Designing a nanobody against a helix-turn-helix protein

A tryptophan, its broad indole ring set on a helix among leucines and close to charged residues, marks the site studied here. The target is a DNA binding HTH domain-containing protein from Enterobacteriaceae, or possibly one domain of it, and the binder is a nanobody. Structures and effects on binding alike are computed, not measured, and rest on how a model judges each predicted interface.

Target sequence: MLTQDLPSELFETTIPDSPTQMQPDSWATLLGQWADRALRSGHQNLLSEAQPEMERTLLTTALRHTQGHKQEAARLLGWGRNTLTRKLKELGME

Starting nanobody: QVQLVESGGGLVQVGGSLRLSCVVSGSTFDISGTGWYRQAPGKRREMVADINLFGIPSYAGSVKGRFTISRDNAKKTSYLQMNNVKPEDTGVYYCRLTSSRSYWGQGTQVTVSS

Co-folded model of the target and the binder:
């Protein structure tokens, strides 16, 4: 039985971990941690922050992959060229 | 409404250091990404450093190892520590929040003299 244990500090650990962090958390884990902090802080409308971050990241990555060729980058993202042009403007990337 | 005010710019000698600050008014600072951009005369505005909404920093290659971006959520302030500055670091430096309505400051001039 047992014990759940009492204080987890008994394992440690009181020394702060010095996380070498050689294994980054997964994308979904990072998003969940951010969302949890945002909700605990009383924020709403989390998508208004998260969706543009995702879109800027994907746009930046696709544009690097295509060396700046916008029509090809749009196709890689599943968008038409007009959609990519509008997103670049909306996201402050033009 | 959100306002960003940069400060700390000025004249600095080659090899010197300067710290820029950006105070943000508004409720979204602690959950938004922050960034610093610069624009030299006749050039496009370019990213210098940024911290995404997960807290992960990124740097332009030209400043990596010399500049450090940081933030203090309690003070709603973003910082850019500029060390070992070079003449090509001269320009107007802008602070940014990278939410769905990108917010920019008005800029602070940094001039590196030889």

Numbering is sequential along each chain rather than by an antibody scheme. Each trial makes substitutions in the nanobody and is compared with the parent, the best design so far.

1. Problem: How does F54Y, in CDR2, compare with the starting design? Solution: It ranks lower. The nanobody's Phe54 rests against the target's Leu30, Leu31 and Trp34, while the tyrosine variant has no reliable pose. The added hydroxyl may find no hydrogen-bond partner on this greasy surface.

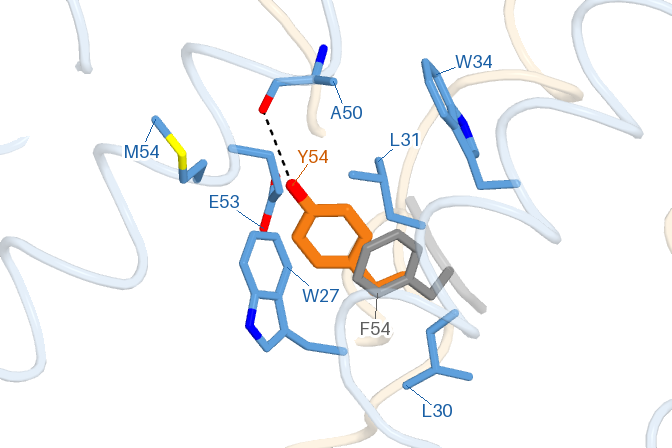
F54Y near the target's Leu30, Leu31 and Trp34, with the old side chain gray, the new one orange and target residues blue. Throughout, dashed lines are the polar contacts of just the one model drawn; only those that persist from model to model count as bonds in the text.

2. Problem: What follows from I31G and S32G in CDR1, with L53M in CDR2? Solution: The variant ranks lower. In the parent, Ile31 lies against the target's Trp34, Ala38, His43 and Glu49, Ser32 hydrogen-bonds to its Glu49, and Leu53 meets its Trp34 and Glu53. No dependable pose emerges. The glycines remove side chains and probably loosen the loop, though no substitution can be blamed alone.

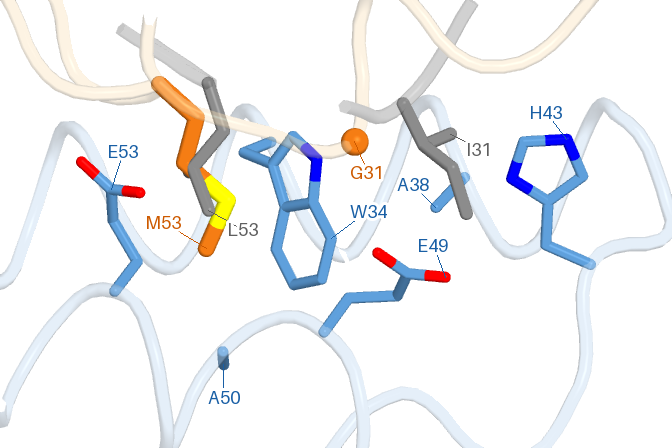
L53M and I31G beside the target's Trp34, Ala38, His43 and Glu49.

3. Problem: How do the larger side chains of S27Y, T28R and L53F fare? Solution: The ranking is about level, so the parent stays. Formerly at the fringe, the nanobody's positions 27 and 28 now engage the target: Tyr27 hydrogen-bonds to Glu49, and Arg28 forms a salt bridge with Glu49 and hydrogen bonds to Ser48 and the backbone of Gln44 and Asn45. Phe53 extends its reach to the target's Leu31, Glu49 and Ala50. However, the nanobody's Ile31 and Ser100 lose their packing against Glu49 and Ser48 respectively, which may offset the gains.

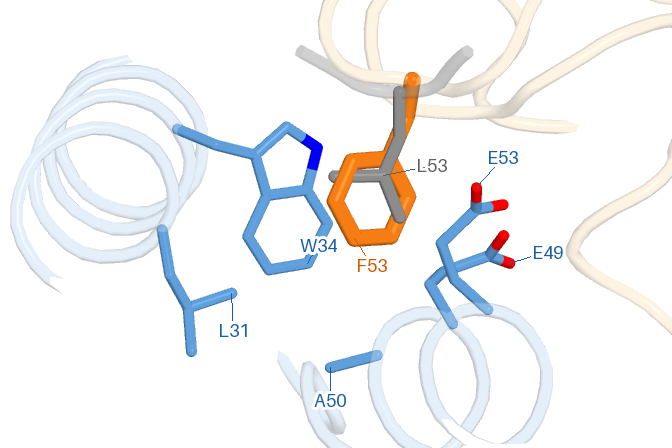
L53F among the target's Leu31, Trp34, Glu49, Ala50 and Glu53.

4. Problem: What does L53Y do on its own? Solution: It ranks below the parent. Leu53 lies against the target's Trp34 and Glu53, and with tyrosine the model cannot settle on a pose. Burying a hydroxyl there may be costly, but no contacts are available to confirm it.

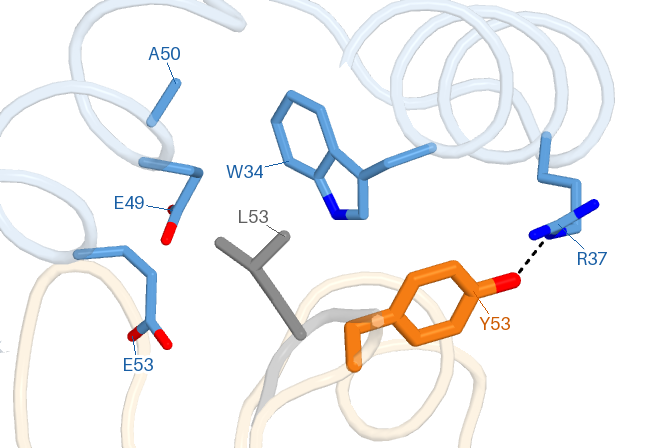
L53Y near the target's Trp34, Ala50 and Glu53.

5. Problem: What happens when F54L joins T98L and S99G in CDR3? Solution: This design ranks higher and becomes the parent. Leu54 keeps the target's Leu30 and Leu31 but lets go of Trp34. Leu98 retains threonine's packing and backbone hydrogen bond with the target's Arg56 and also reaches its Glu53, while position 99 stays peripheral. The nanobody's Gly33 and Leu53 gain backbone hydrogen bonds to Glu53, and Leu53 meets the target's Ala50, although Asp30 loses its bond to the target's His43 and Ser100 its hold on Ser48. A closer fit around Glu53 may explain the result, which belongs to the substitutions jointly.

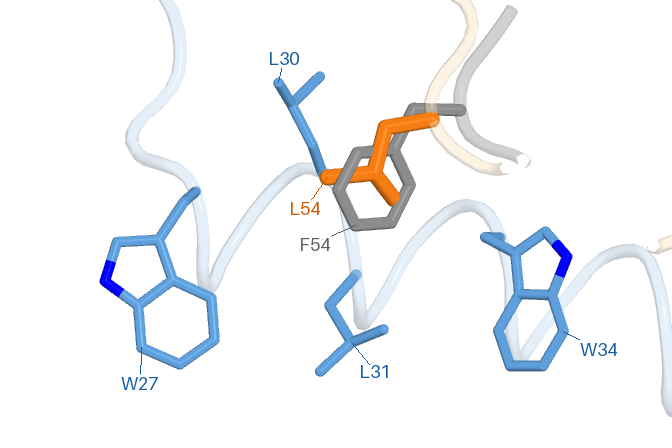
F54L beside the target's Trp27, Leu30, Leu31 and Trp34.

6. Problem: Where do D30S, I31G and L53F place the design? Solution: Far lower than the parent. Asp30 only grazes the target's His43, but Ile31 and Leu53 both lean on its Trp34, and the variant cannot be placed with confidence. Since Phe53 is tolerated in trial 3, suspicion falls on CDR1, particularly the loss of the isoleucine side chain.

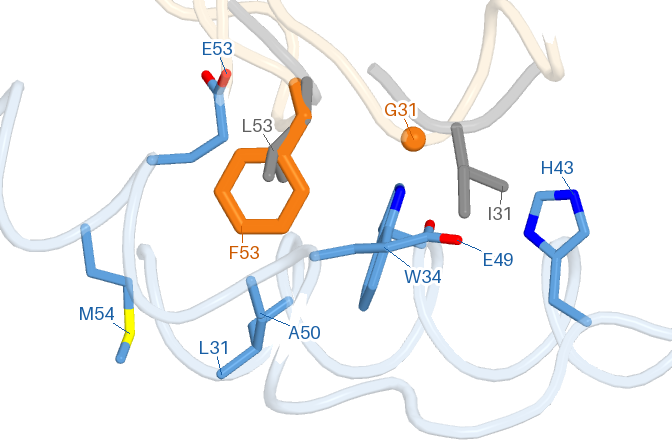
L53F and I31G near the target's Trp34, His43, Glu49 and Glu53.

7. Problem: What is the effect of L98S alone? Solution: The design ranks lower. Leu98 lies against the target's Glu53 and Arg56, whose side chains offer nonpolar stretches beneath their charged tips. The serine variant has no trustworthy pose, perhaps because this parent relies on leucine to cover them.

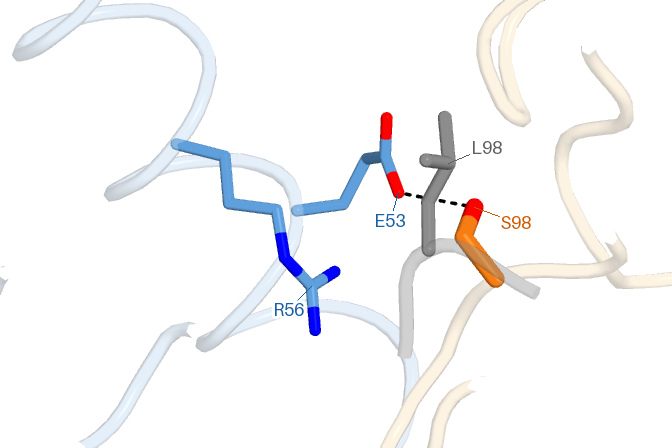
L98S beside the target's Glu53 and Arg56.

8. Problem: How does the combination L53I, L54W and L98R compare? Solution: It ranks far lower. All the replaced leucines touch the target: Leu53 at Trp34, Ala50 and Glu53, Leu54 at Leu30 and Leu31, and Leu98 at Glu53 and Arg56. With the new pose uncertain, a crowded tryptophan and an arginine repelled by the target's Arg56 are only possible causes.

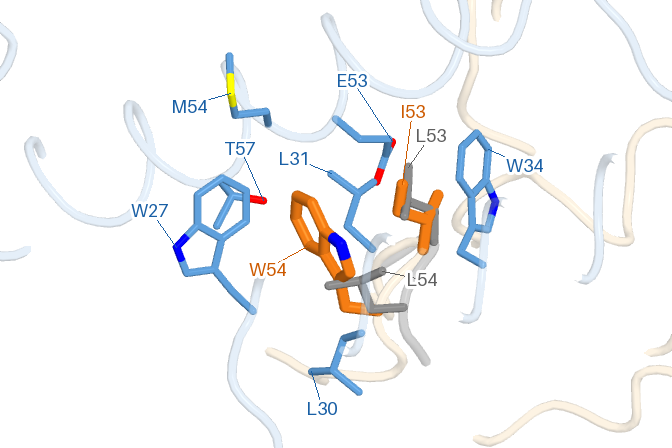
L53I and L54W near the target's Leu30, Leu31, Trp34 and Glu53.

9. Problem: What comes of S27Y, L54N and I56L? Solution: A much lower ranking. Ser27 and Ile56 merely brush the target, whereas Leu54 sits on its Leu30 and Leu31. No firm pose is found. Asparagine's polar amide seems a poor match for those leucines, although the trial does not isolate it.

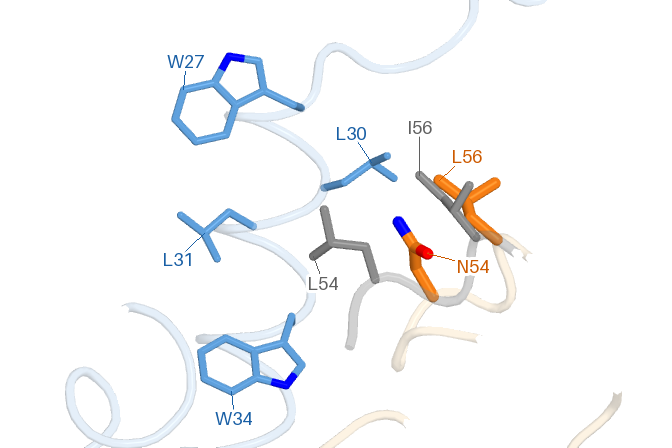
L54N and I56L overlaid on the parent's pose, near the target's Leu30, Leu31 and Trp34.

10. Problem: How do S27D, S32Y and L53K affect the design? Solution: It ranks far below the parent. Ser27 is marginal, Ser32 hydrogen-bonds to the target's Glu49, and Leu53 covers its Trp34, Ala50 and Glu53. The variant's placement is unresolved. Lysine could in principle pair with a glutamate, but burying its charge, or fitting tyrosine into serine's space, may cost more.

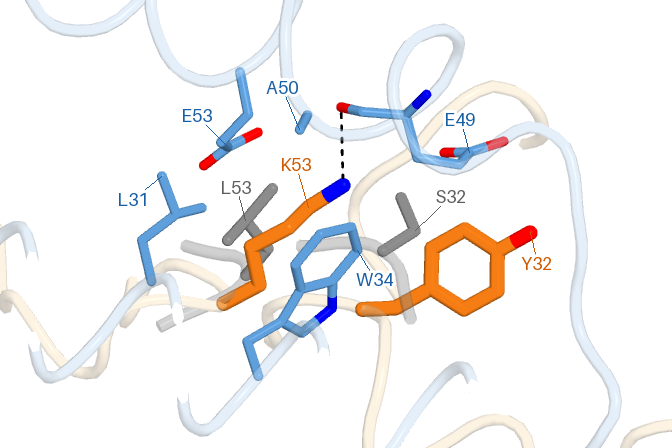
L53K and S32Y near the target's Trp34, Glu49 and Glu53.

11. Problem: What if S32G accompanies L54F and L98T, which restore starting residues? Solution: The result ranks lower, and its pose is doubtful. Glycine cannot make Ser32's side-chain bond to the target's Glu49, and the reversions replace the leucines that meet its Leu30, Leu31, Glu53 and Arg56. The separate effects cannot be told apart.

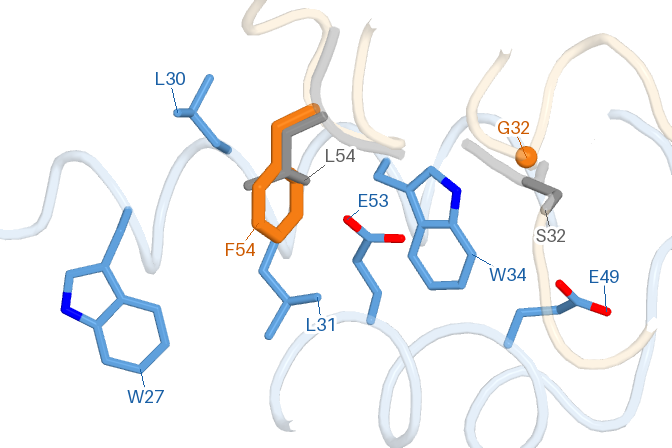
L54F and S32G near the target's Leu30, Leu31, Trp34 and Glu49.

12. Problem: How does a design with S27V, R96N and S102D rank? Solution: Much lower. Ser27 and Ser102 have little or no contact with the target, but Arg96, in CDR3, hydrogen-bonds to the backbone of its Leu91 and Gly92. No convincing pose results, and asparagine is probably too short to span that gap.

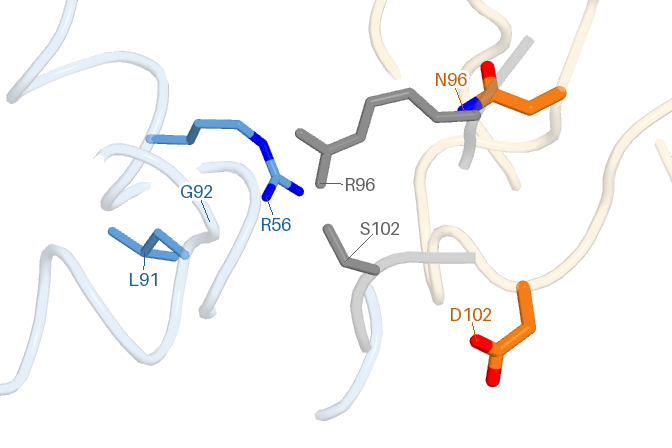
R96N and S102D near the target's Arg56, Leu91 and Gly92.

13. Problem: What does R96G do by itself? Solution: It too ranks far lower. Glycine removes a positive charge close to the target's Arg56, but also the reach to the backbone of Leu91 and Gly92, and the model finds no secure pose. Arginine's hydrogen bonds, or its support of CDR3, apparently outweigh any repulsion.

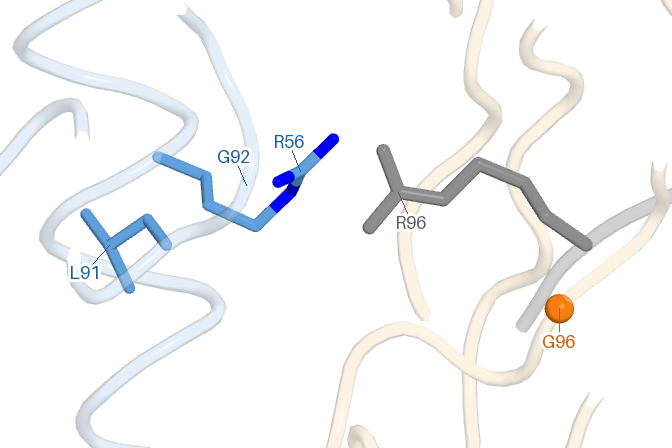
R96G near the target's Arg56, Leu91 and Gly92.

14. Problem: What is the outcome of I31A? Solution: The alanine variant ranks lower and lacks a clear pose. Ile31 makes a backbone hydrogen bond to the target's Trp34 and nestles among Trp34, Ala38, His43 and Glu49. Alanine could keep the bond, so the missing nonpolar bulk is the likelier cause.

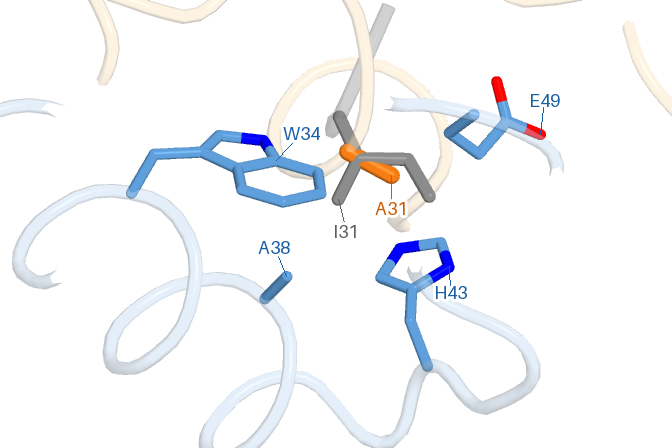
I31A among the target's Trp34, Ala38, His43 and Glu49.

15. Problem: How does L53F fare as a single substitution? Solution: It ranks higher and is carried forward. Phe53 keeps leucine's contacts with the target's Trp34, Ala50 and Glu53, including the backbone hydrogen bond, and adds Leu31 and Met54. Elsewhere, the nanobody's Asp30 bonds to His43 again, its Ile56 settles on Leu30, and its Gly99 gains a backbone bond to Arg56. The flat, nonpolar ring appears to fill the space between target helices more fully.

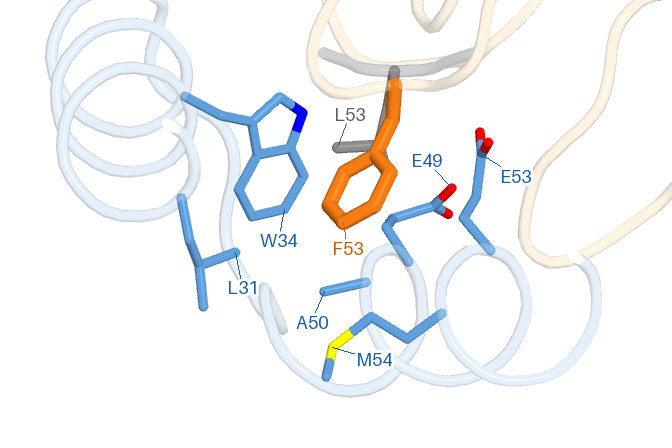
L53F among the target's Leu31, Trp34, Ala50, Glu53 and Met54.

16. Problem: What follows from I56L, L98S and S102I? Solution: The design ranks far higher and becomes the parent. Leu56 lies on the target's Leu30, as isoleucine did. Ser98 trades packing against the target's Arg56 for a hydrogen bond to its Glu53, while Ile102 presses on Arg56, which serine only skimmed. The nanobody's Gly33 and Phe53 lose their backbone bonds to Glu53, and Phe53 leaves the target's Met54. L98S ranks lower in trial 7, so Ile102 may be taking over leucine's role here, but the parents differ and no substitution is isolated.

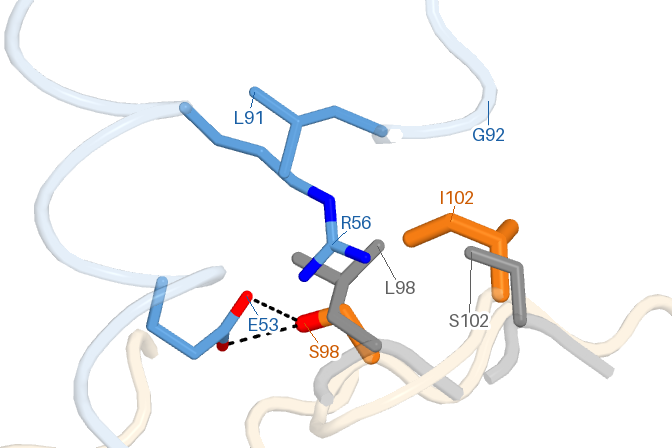
L98S and S102I near the target's Glu53, Arg56 and Leu91.

17. Problem: What does F53I do to this parent? Solution: It lowers the ranking. Ile53 still meets the target's Trp34, Ala50 and Glu53 but falls short of Leu31, and the nanobody's Leu54 loses the contact with Trp34 that it has in this parent. The smaller side chain seems to leave the patch underfilled.

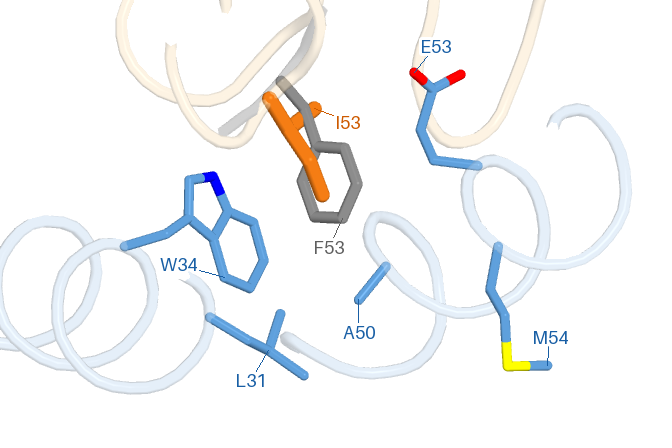
F53I near the target's Leu31, Trp34, Ala50 and Glu53.

18. Problem: How do R96Q, S98D and G99K compare with the parent? Solution: Together they rank far lower. Gln96 avoids the like charge of the target's Arg56 but makes no lasting contact. Asp98 replaces a hydrogen bond to the target's Glu53 with a neighboring negative charge. Lys99 keeps the backbone bond to Arg56, while the nanobody's Ser100 loses its hydrogen bonds to the target's Glu49. Repulsion and lost bonds plausibly both contribute.

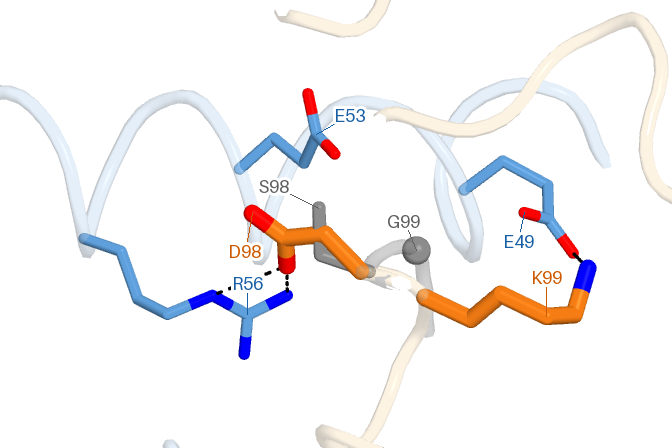
G99K and S98D near the target's Glu49, Glu53 and Arg56.

19. Problem: What happens when F53L restores the starting residue? Solution: The variant ranks lower. Like isoleucine, Leu53 holds the target's Trp34, Ala50 and Glu53 but misses Leu31, and the nanobody's Leu54 again parts from Trp34. This suggests that the ring's reach matters beyond simple hydrophobicity.

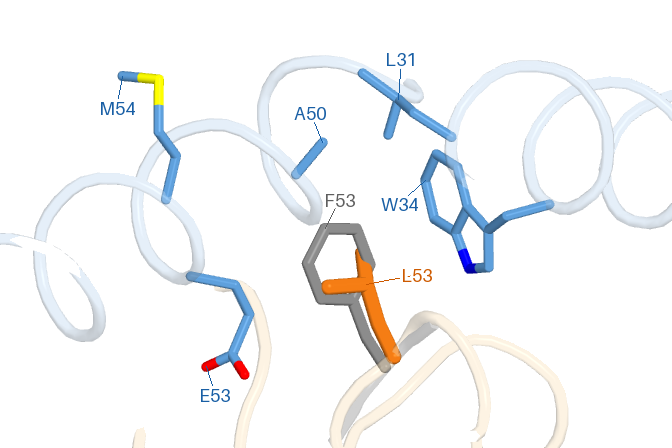
F53L beside the target's Leu31, Trp34, Ala50 and Glu53.

The best design overall comes from trial 16 and carries L53F, F54L, I56L, T98S, S99G and S102I. It ranks far higher than the start, and its predicted interface is moderately confident.

Final nanobody: QVQLVESGGGLVQVGGSLRLSCVVSGSTFDISGTGWYRQAPGKRREMVADINFLGLPSYAGSVKGRFTISRDNAKKTSYLQMNNVKPEDTGVYYCRLSGSRIYWGQGTQVTVSS

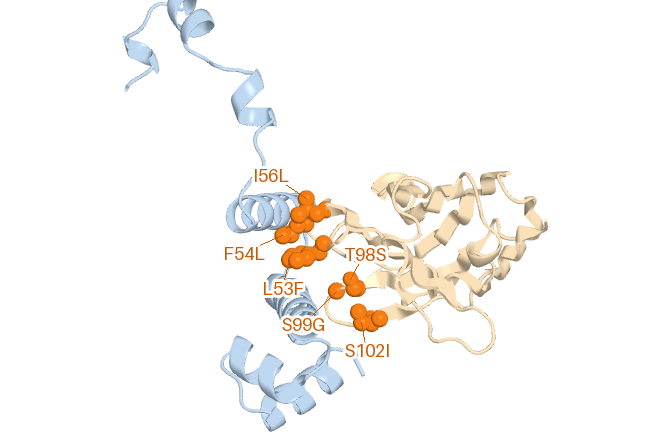
The whole final complex, with the target pale blue, the nanobody pale orange and side chains that differ from the start as orange spheres.

The predictions favor nonpolar cover around the target's Trp34. The nanobody's position 31 needs bulk such as isoleucine, and position 53 does best with phenylalanine, which also reaches the target's Leu31. Leucines at nanobody positions 54 and 56 cover the target's Leu30, though neither is tested alone. At the edge, the nanobody's Asp30 hydrogen-bonds to the target's His43.

Along the target's charged helix, the predictions favor small CDR3 residues: Ser98 bonding to Glu53, Gly99 to Arg56 and Ser100 to Glu49. They also favor a nonpolar side chain against Arg56, supplied finally by the nanobody's Ile102. Arg96 is worth keeping, since every design replacing it ranks far lower, although its final contacts do not explain why.

The changes to avoid in the nanobody are shrinking position 31 and putting tyrosine at 53 or 54. On the weaker evidence of combined substitutions, the predictions also disfavor lysine at 53, asparagine or tryptophan at 54, and either charge at 98.